# Case study: a nanobody against an archaeal RNA-processing protein

The target is an RNA-processing protein from a Micrarchaeota archaeon, or possibly one domain of it. The site lies on helices near its C-terminus, where nonpolar side chains sit among glutamates and lysines.

Target: MMEMIRIPEERVGELIGEEGKNKKRIEEHFDVKISVKDEGEVTIEGEGADAFFAKDVVHAIGRGFKMGEAVKLFKDNYLFHVIDLRDQFNTDNARKRMKGRVIGEKGKIKTEIEQSTDADLCIYGHTVAIIAPAEMMEFAKEAVFKILDGAPHTTVLNYLKKVRGVKLAIKLKG

Starting nanobody: QVQLQESGGGLVQAGGSLRLSCAASGSVSSSDFMGWYRQAPGKQREFVAISVSRIKVYAGSVKGRFTISRDNAKNTVYLQMNSLEPEDTAVYYCNVNTDGGEYWGQGTQVTVSA

In silico complex, binder last:
């Protein structure tokens, strides 16, 4: 099985890591072989689903996540999702405005989403990417979509308060 | 204000099924969080399931056996409980969390005999 993905050229360094350690770590974990060209073309060879899961890690790094964040995807209870702002917004100005709204003043909104859902959010280029626990991913996505759909930040924060209650309840021993 | 009325509890043998209902009166919308918690004697109340819009989340101990659903026209949330085990014995509480506050039902007893 061979998977191919292109990442921004400036992200190739993070994918490879010092002395190739990041690339090697991904290859060893998923039992795959990763080939990287300087222009950002990445080829992943492995059996069955291994190449597909390794592709998610590579994709996350391409969407701006550091290796330390992307390694959460080594665990089968973490998911990765990419929201492409071009799907809803036709102009650079609209996309820039929406990125600013997702981040919020001094990063407050991004931080509240991350803390309420145990997600990592990365706003990079034309995307908002999410790494989150499986049981929290849909809550994290909904928070971002509420912002993109024009909800006031106060509405989003009230939603996240309730999400924190659910997160706590899930973590309590049954 | 929201008032909640649970029903559907009872005694059932292991392997059996029950369906709990919780009817809400007052202002509840599809975007409000509606769910189920349970409390066995001597234990803390624990999460069972929650529904908001299309999102459904379950405690690990009940996933695959319990199903939460809503009838928004009736302001009612349901918990279908299949493959019941003695460890499921508890008082089951309906919970609704709105922007105006969090509300709890009085509870309904579920007892699963070996």
């Amino acid at each position: 099985m061979m998977e191919m993905i292109r990442i921004p050229e400036e992200r190739v360094g993070e994918l490879i890591g010092e002395e190739g350690k990041n690339k090697k770590r991904i290859e060893e974990h998923f039992d795959v072989k990763i080939s990287v060209k300087d222009e950002g073309e990445v080829t992943i060879e492995g059996e069955g689903a291994d190449a597909f899961f390794a592709k998610d890690v590579v994709h996350a790094i391409g969407r701006g996540f550091k290796m330390g964040e992307a390694v959460k995807l080594f665990k089968d209870n973490y998911l990765f999702h990419v929201i492409d702002l071009r799907d809803q917004f036709n102009t650079d100005n609209a996309r820039k405005r929406m990125k600013g709204r997702v981040i919020g003043e001094k990063g407050k909104i991004k931080t509240e989403i991350e803390q309420s859902t145990d997600a990592d959010l990365c706003i990079y280029g034309h995307t908002v990417a999410i790494i989150a626990p499986a049981e929290m991913m849909e809550f994290a996505k909904e928070a971002v979509f509420k912002i993109l759909d024009g909800a006031p930040h106060t509405t989003v924060l009230n939603y996240l308060k309730k999400v924190r209650g659910v997160k706590l309840a899930i973590k309590l021993k049954g | 204000q929201v008032q909640l009325q649970e029903s559907g509890g009872g005694l059932v043998q292991a392997g059996g099924s029950l369906r709990l209902s919780c009817a809400a009166s007052g202002s509840v919308s599809s975007s409000d969080f509606m769910g189920w918690y349970r409390q066995a004697p001597g234990k803390q109340r624990e999460f069972v399931a929650i529904s908001v819009s299309r999102i459904k989340v379950y405690a690990g101990s009940v996933k695959g056996r319990f199903t939460i659903s809503r009838d928004n026209a009736k302001n009612t949330v349901y918990l279908q409980m299949n493959s019941l085990e003695p460890e499921d014995t508890a008082v089951y509480y309906c919970n609704v969390n709105t922007d105006g506050g969090e509300y709890w039902g009085q509870g309904t007893q579920v007892t699963v005999s070996a």

Numbering runs sequentially along each chain, without an antibody scheme. All structures and outcomes here are model predictions, plausible but untested by experiment.

Initially, binder F33 in CDR1 rests against target Y159, K162, V163 and V166. CDR2 meets target E138, F139 and V166, CDR3 engages K162, and framework F47 covers A169 and I170.

## 1. Y58E, N97I, E102M

For the Y58E/N97I/E102M variant, the interface is predicted to bind far better, making it the running best. In CDR3, N97 met only target K162, whereas I97 also covers G165 and V166. M102 reaches target G165 and A169, where glutamate had no lasting contact. These small helix residues plausibly leave room for nonpolar partners. Position 58 in CDR2 stays out of steady contact.

The pose also shifts: binder S31 and D32 gain a hydrogen bond and a salt bridge, respectively, to target K162, while Y37 gains I170 and F47 loses A169. No single edit can take the credit.

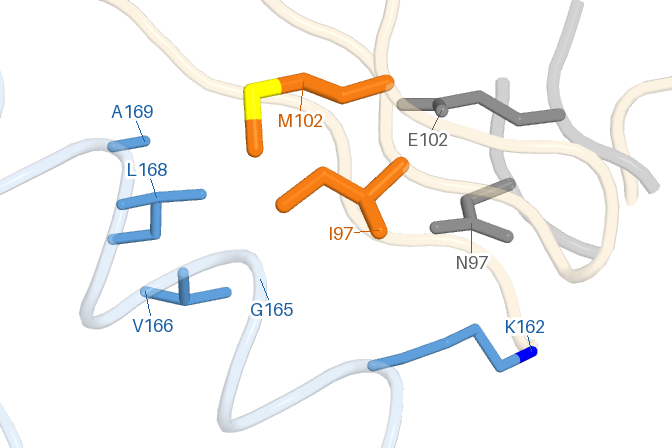
N97I and E102M near target K162, G165, V166 and A169, with old side chains gray, new ones orange and target residues blue. Each close-up shows one of several predicted models, with close polar atoms joined by dashes; the text counts only contacts that most of the models share.

## 2. D32E, F33I, V52D

Variant D32E/F33I/V52D behaves in the model as a compromised binder. In CDR1, the longer E32 only grazes target K162, forfeiting the salt bridge, and I33 no longer reaches Y159. In CDR2, D52 trades valine's contact with target F139 for a hydrogen bond to Y159, but brings negative charge near E142. Repulsion and lost contacts may outweigh the new bond.

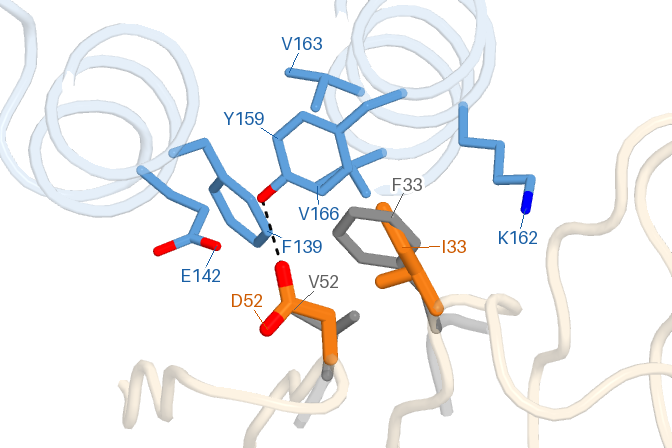
F33I and V52D beside target F139, E142, Y159 and K162.

## 3. I55A, D99G

If the binder undergoes I55A and D99G, its complex is expected to form far less readily. In CDR2, I55 lies against target F139 and E142, which alanine seems too short to reach. In CDR3, glycine gives up D99's salt bridge to target K162. Binder R54 also loses its salt bridge to E142, so both ends of the site suffer.

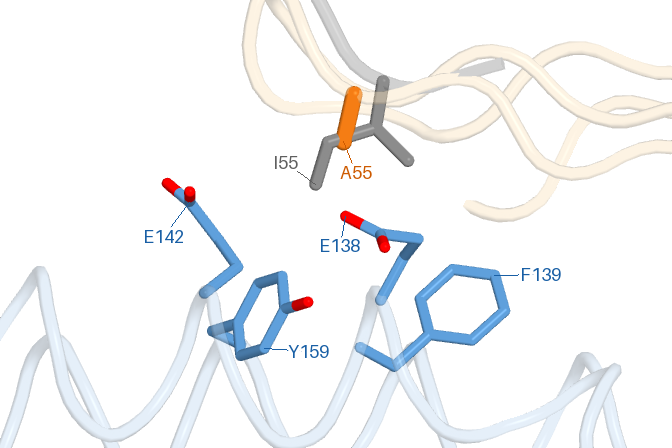
I55A near target E138, F139, E142 and Y159.

## 4. F33P, I55T, N95S

With F33P, I55T and N95S, predicted binding is worse. P33 keeps target K162 and V166 but releases F139, Y159 and V163, and binder S31 loses its backbone hydrogen bond to K162. T55 preserves isoleucine's contacts and adds a hydrogen bond to target Y159. In CDR3, S95 drops a faint contact with A169. Losing the phenyl ring is a likely cost, despite new framework hydrogen bonds to the target backbone.

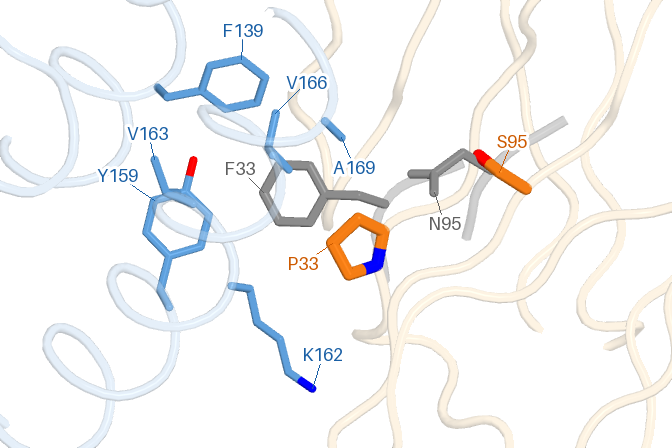
F33P and N95S with target F139, Y159, K162, V166 and A169.

## 5. D32I, F33L

Variant D32I/F33L is modelled as a severely compromised binder. It finds no reliable placement, so its contacts are unknown. Isoleucine cannot reproduce D32's salt bridge to target K162, and leucine, though hydrophobic, lacks the broad face that F33 presents to F139 and Y159.

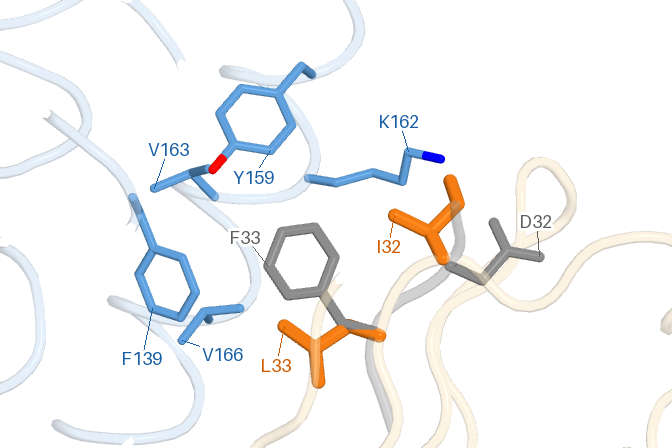
F33L and D32I, laid onto the earlier pose, near target F139, Y159 and K162.

## 6. I50L, D99G

After I50L and D99G, the complex is predicted to form far less readily. In CDR2, L50 touches target F139 and V166 just as isoleucine does, although binder I55 slips off F139 and V57 off E138. G99 exchanges the K162 salt bridge for a backbone hydrogen bond to target K161. Both variants carrying D99G fare badly, suggesting that this position needs a side chain for contact or to restrain the loop.

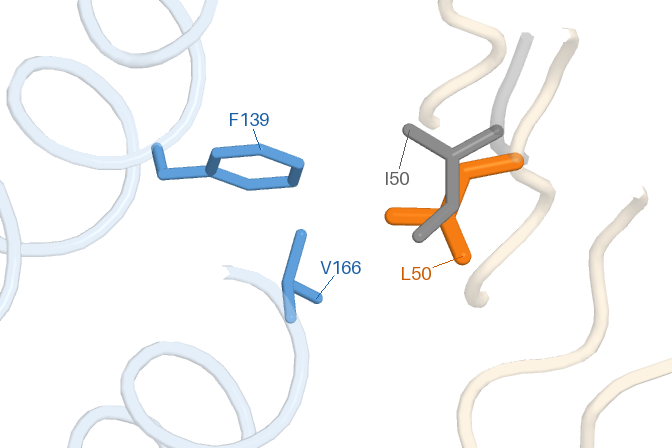
I50L against target F139 and V166.

## 7. F33V, V52P, V57I

For the F33V/V52P/V57I variant, computed binding is far worse, and the model cannot settle on a pose. All three original residues touch target F139. Valine shrinks position 33, proline constrains the CDR2 backbone, and isoleucine enlarges position 57, so the fit around that ring could be disturbed from several sides.

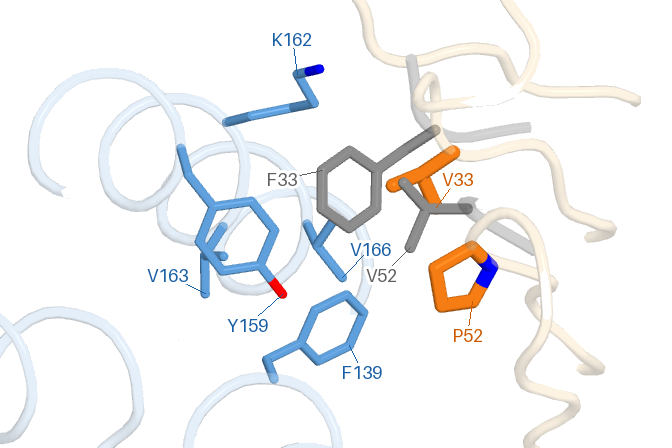
F33V and V52P with target F139, Y159, K162 and V166.

## 8. I50L, T98V

Variant I50L/T98V behaves as a much poorer binder in the prediction, with no dependable pose. I50 lies against target F139 and V166, while T98 in CDR3 only brushes K162. The contacts do not explain so large a loss from such conservative edits. I50L now features in two poor variants, hinting that isoleucine's branching matters.

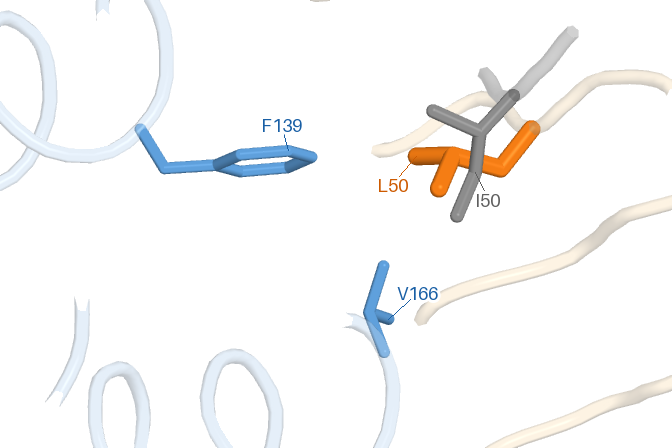
I50L beside target F139 and V166.

## 9. F33Y, V52S, V57S

With F33Y, V52S and V57S, the complex is expected to form far less readily, and its geometry is uncertain. Each edit introduces a hydroxyl where a nonpolar side chain met target F139. Burying hydroxyls without partners is costly, and the serines also offer less surface. Tyrosine's own effect cannot be separated from theirs.

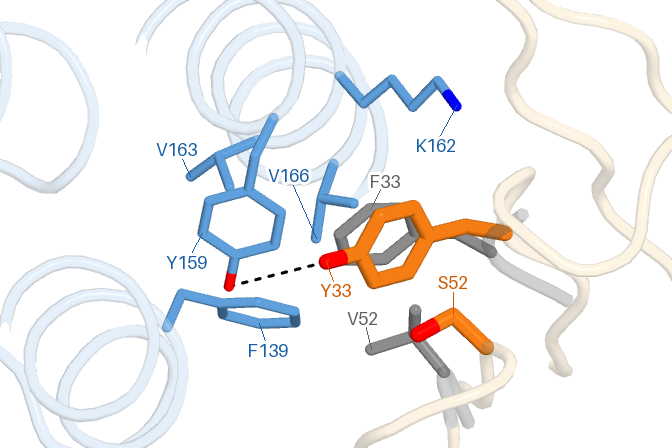
F33Y and V52S near target F139, Y159, V163 and V166.

## 10. D32R, D99A, M102L

The D32R/D99A/M102L interface is predicted to bind far worse, and no trustworthy pose emerges. Both aspartates that paired with target K162 are gone, and arginine puts positive charge in place of one. Leucine may also follow target G165 and A169 less well than flexible methionine does.

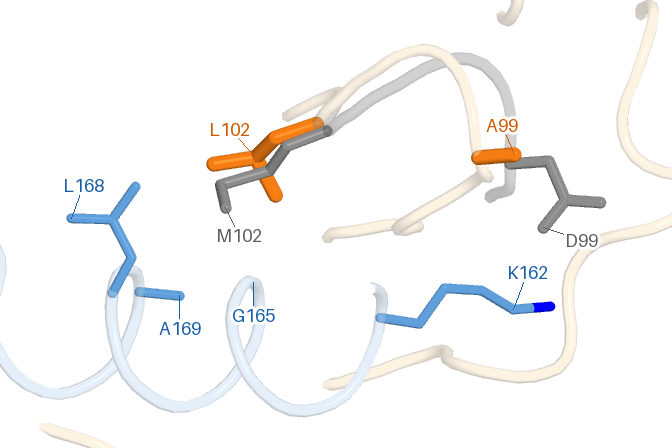
M102L and D99A, laid onto the earlier pose, near target K162, G165 and A169.

## 11. I97V, D99L

Variant I97V/D99L is modelled as an improved binder and becomes the running best. The smaller V97 retains target K162, G165 and V166. L99 gives up a salt bridge but lies against target N158, K161 and K162. Lysine has a long hydrocarbon stem, and covering it may be worth more than an exposed ion pair. The changed contacts point to L99, though neither edit is tested alone.

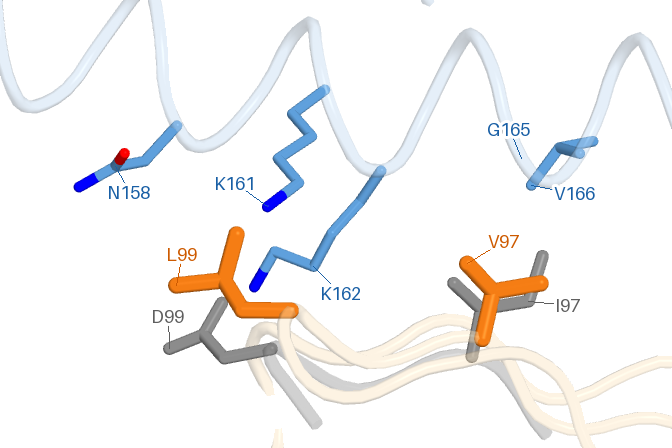
I97V and D99L with target N158, K161, K162, G165 and V166.

## 12. V97M, T98E

If the binder undergoes V97M and T98E, its complex is expected to form far less readily, with no convincing arrangement found. V97 sits against the target helix at K162, G165 and V166, where a long methionine may not fit. E98 replaces a marginal contact with K162, and any attraction to that lysine is insufficient to rescue the variant.

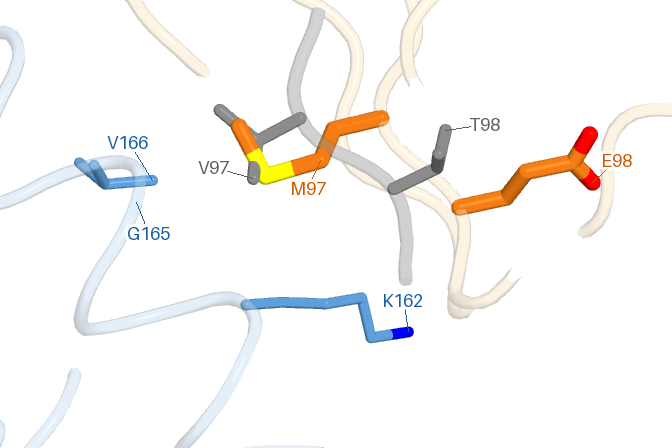
V97M and T98E near target K162, G165 and V166.

## 13. F33S, L99I

For the F33S/L99I variant, predicted binding is far worse and the pose is unresolved. Serine removes the ring that spans target F139, Y159, K162, V163 and V166, probably the larger disruption. Isoleucine keeps position 99 nonpolar, but branches nearer the backbone and may suit target K161 and K162 less well.

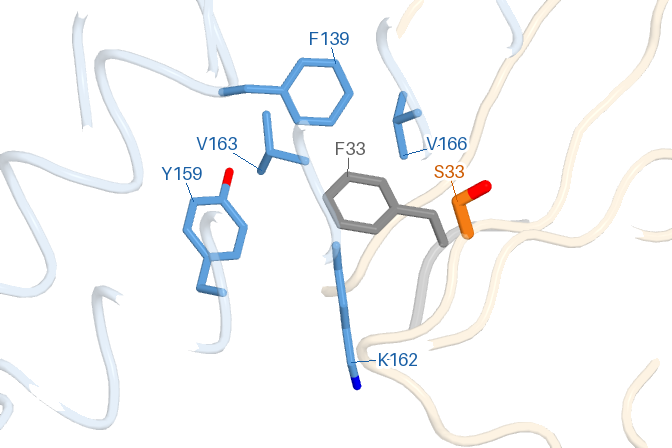
F33S with target F139, Y159, K162, V163 and V166.

## 14. T98D, L99Y

Variant T98D/L99Y behaves in the model as a compromised binder. D98, like threonine, only skims target K162 and forms no salt bridge. Y99 keeps target N158 and makes a backbone hydrogen bond to K161, but loses leucine's close fit against both lysines. That loss, along with the broken salt bridge between binder R54 and target E142, may explain the decline.

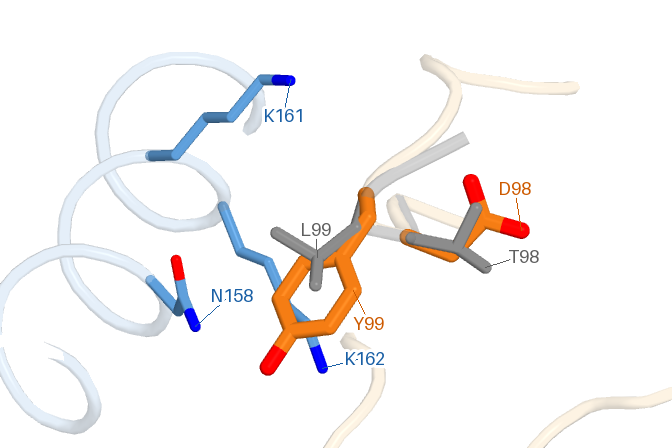
L99Y and T98D beside target N158, K161 and K162.

## 15. D32Y, F33R, I50V

After D32Y, F33R and I50V, the complex is predicted to form far less readily, and no pose is credible. Tyrosine removes the charge that paired with target K162, and arginine brings a cation to a largely nonpolar patch beside that lysine. Valine shortens the side chain that met target F139 and V166.

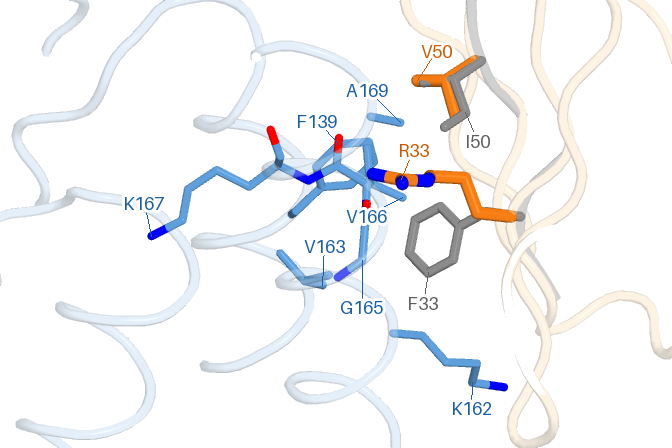
F33R and I50V, laid onto the earlier pose, near target F139, K162, V163 and V166.

## What the target asks of a binder

The best design overall is variant 11, which carries Y58E, N97V, D99L and E102M relative to the start. It is predicted to bind far better than the starting nanobody, with a confidently modelled interface.

Final sequence: QVQLQESGGGLVQAGGSLRLSCAASGSVSSSDFMGWYRQAPGKQREFVAISVSRIKVEAGSVKGRFTISRDNAKNTVYLQMNSLEPEDTAVYYCNVVTLGGMYWGQGTQVTVSA

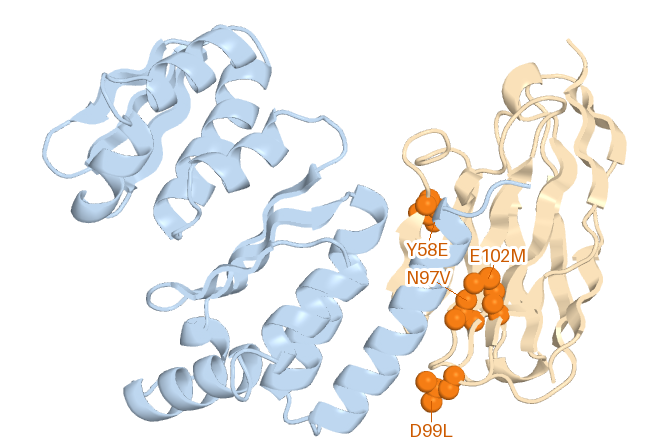
The final complex, with the target pale blue, the binder pale orange and side chains that differ from the start as orange spheres.

The predictions favor a nonpolar core around target F139, Y159, V163 and V166. Binder F33 spans it, flanked by aliphatic I50 and by I55 and V57 around F139. Every variant that replaces F33 fares worse, although each carries other edits too.

Along the target helix from N158 to A169, they favor hydrophobic CDR3 residues: compact valine or isoleucine at 97, leucine at 99 against the lysine stems, and methionine at 102. Framework Y37, F47 and W104 extend the cover over target A169 and I170. At the edges, binder D32 pairs with target K162, and R54 with E142.

The changes to avoid, on these predictions, are shrinking or adding polarity to the core, replacing D32, placing an acid near target E142, lengthening position 97 to methionine, and putting glycine at 99. In these variants, a new hydrogen bond does not make up for the contacts lost with it.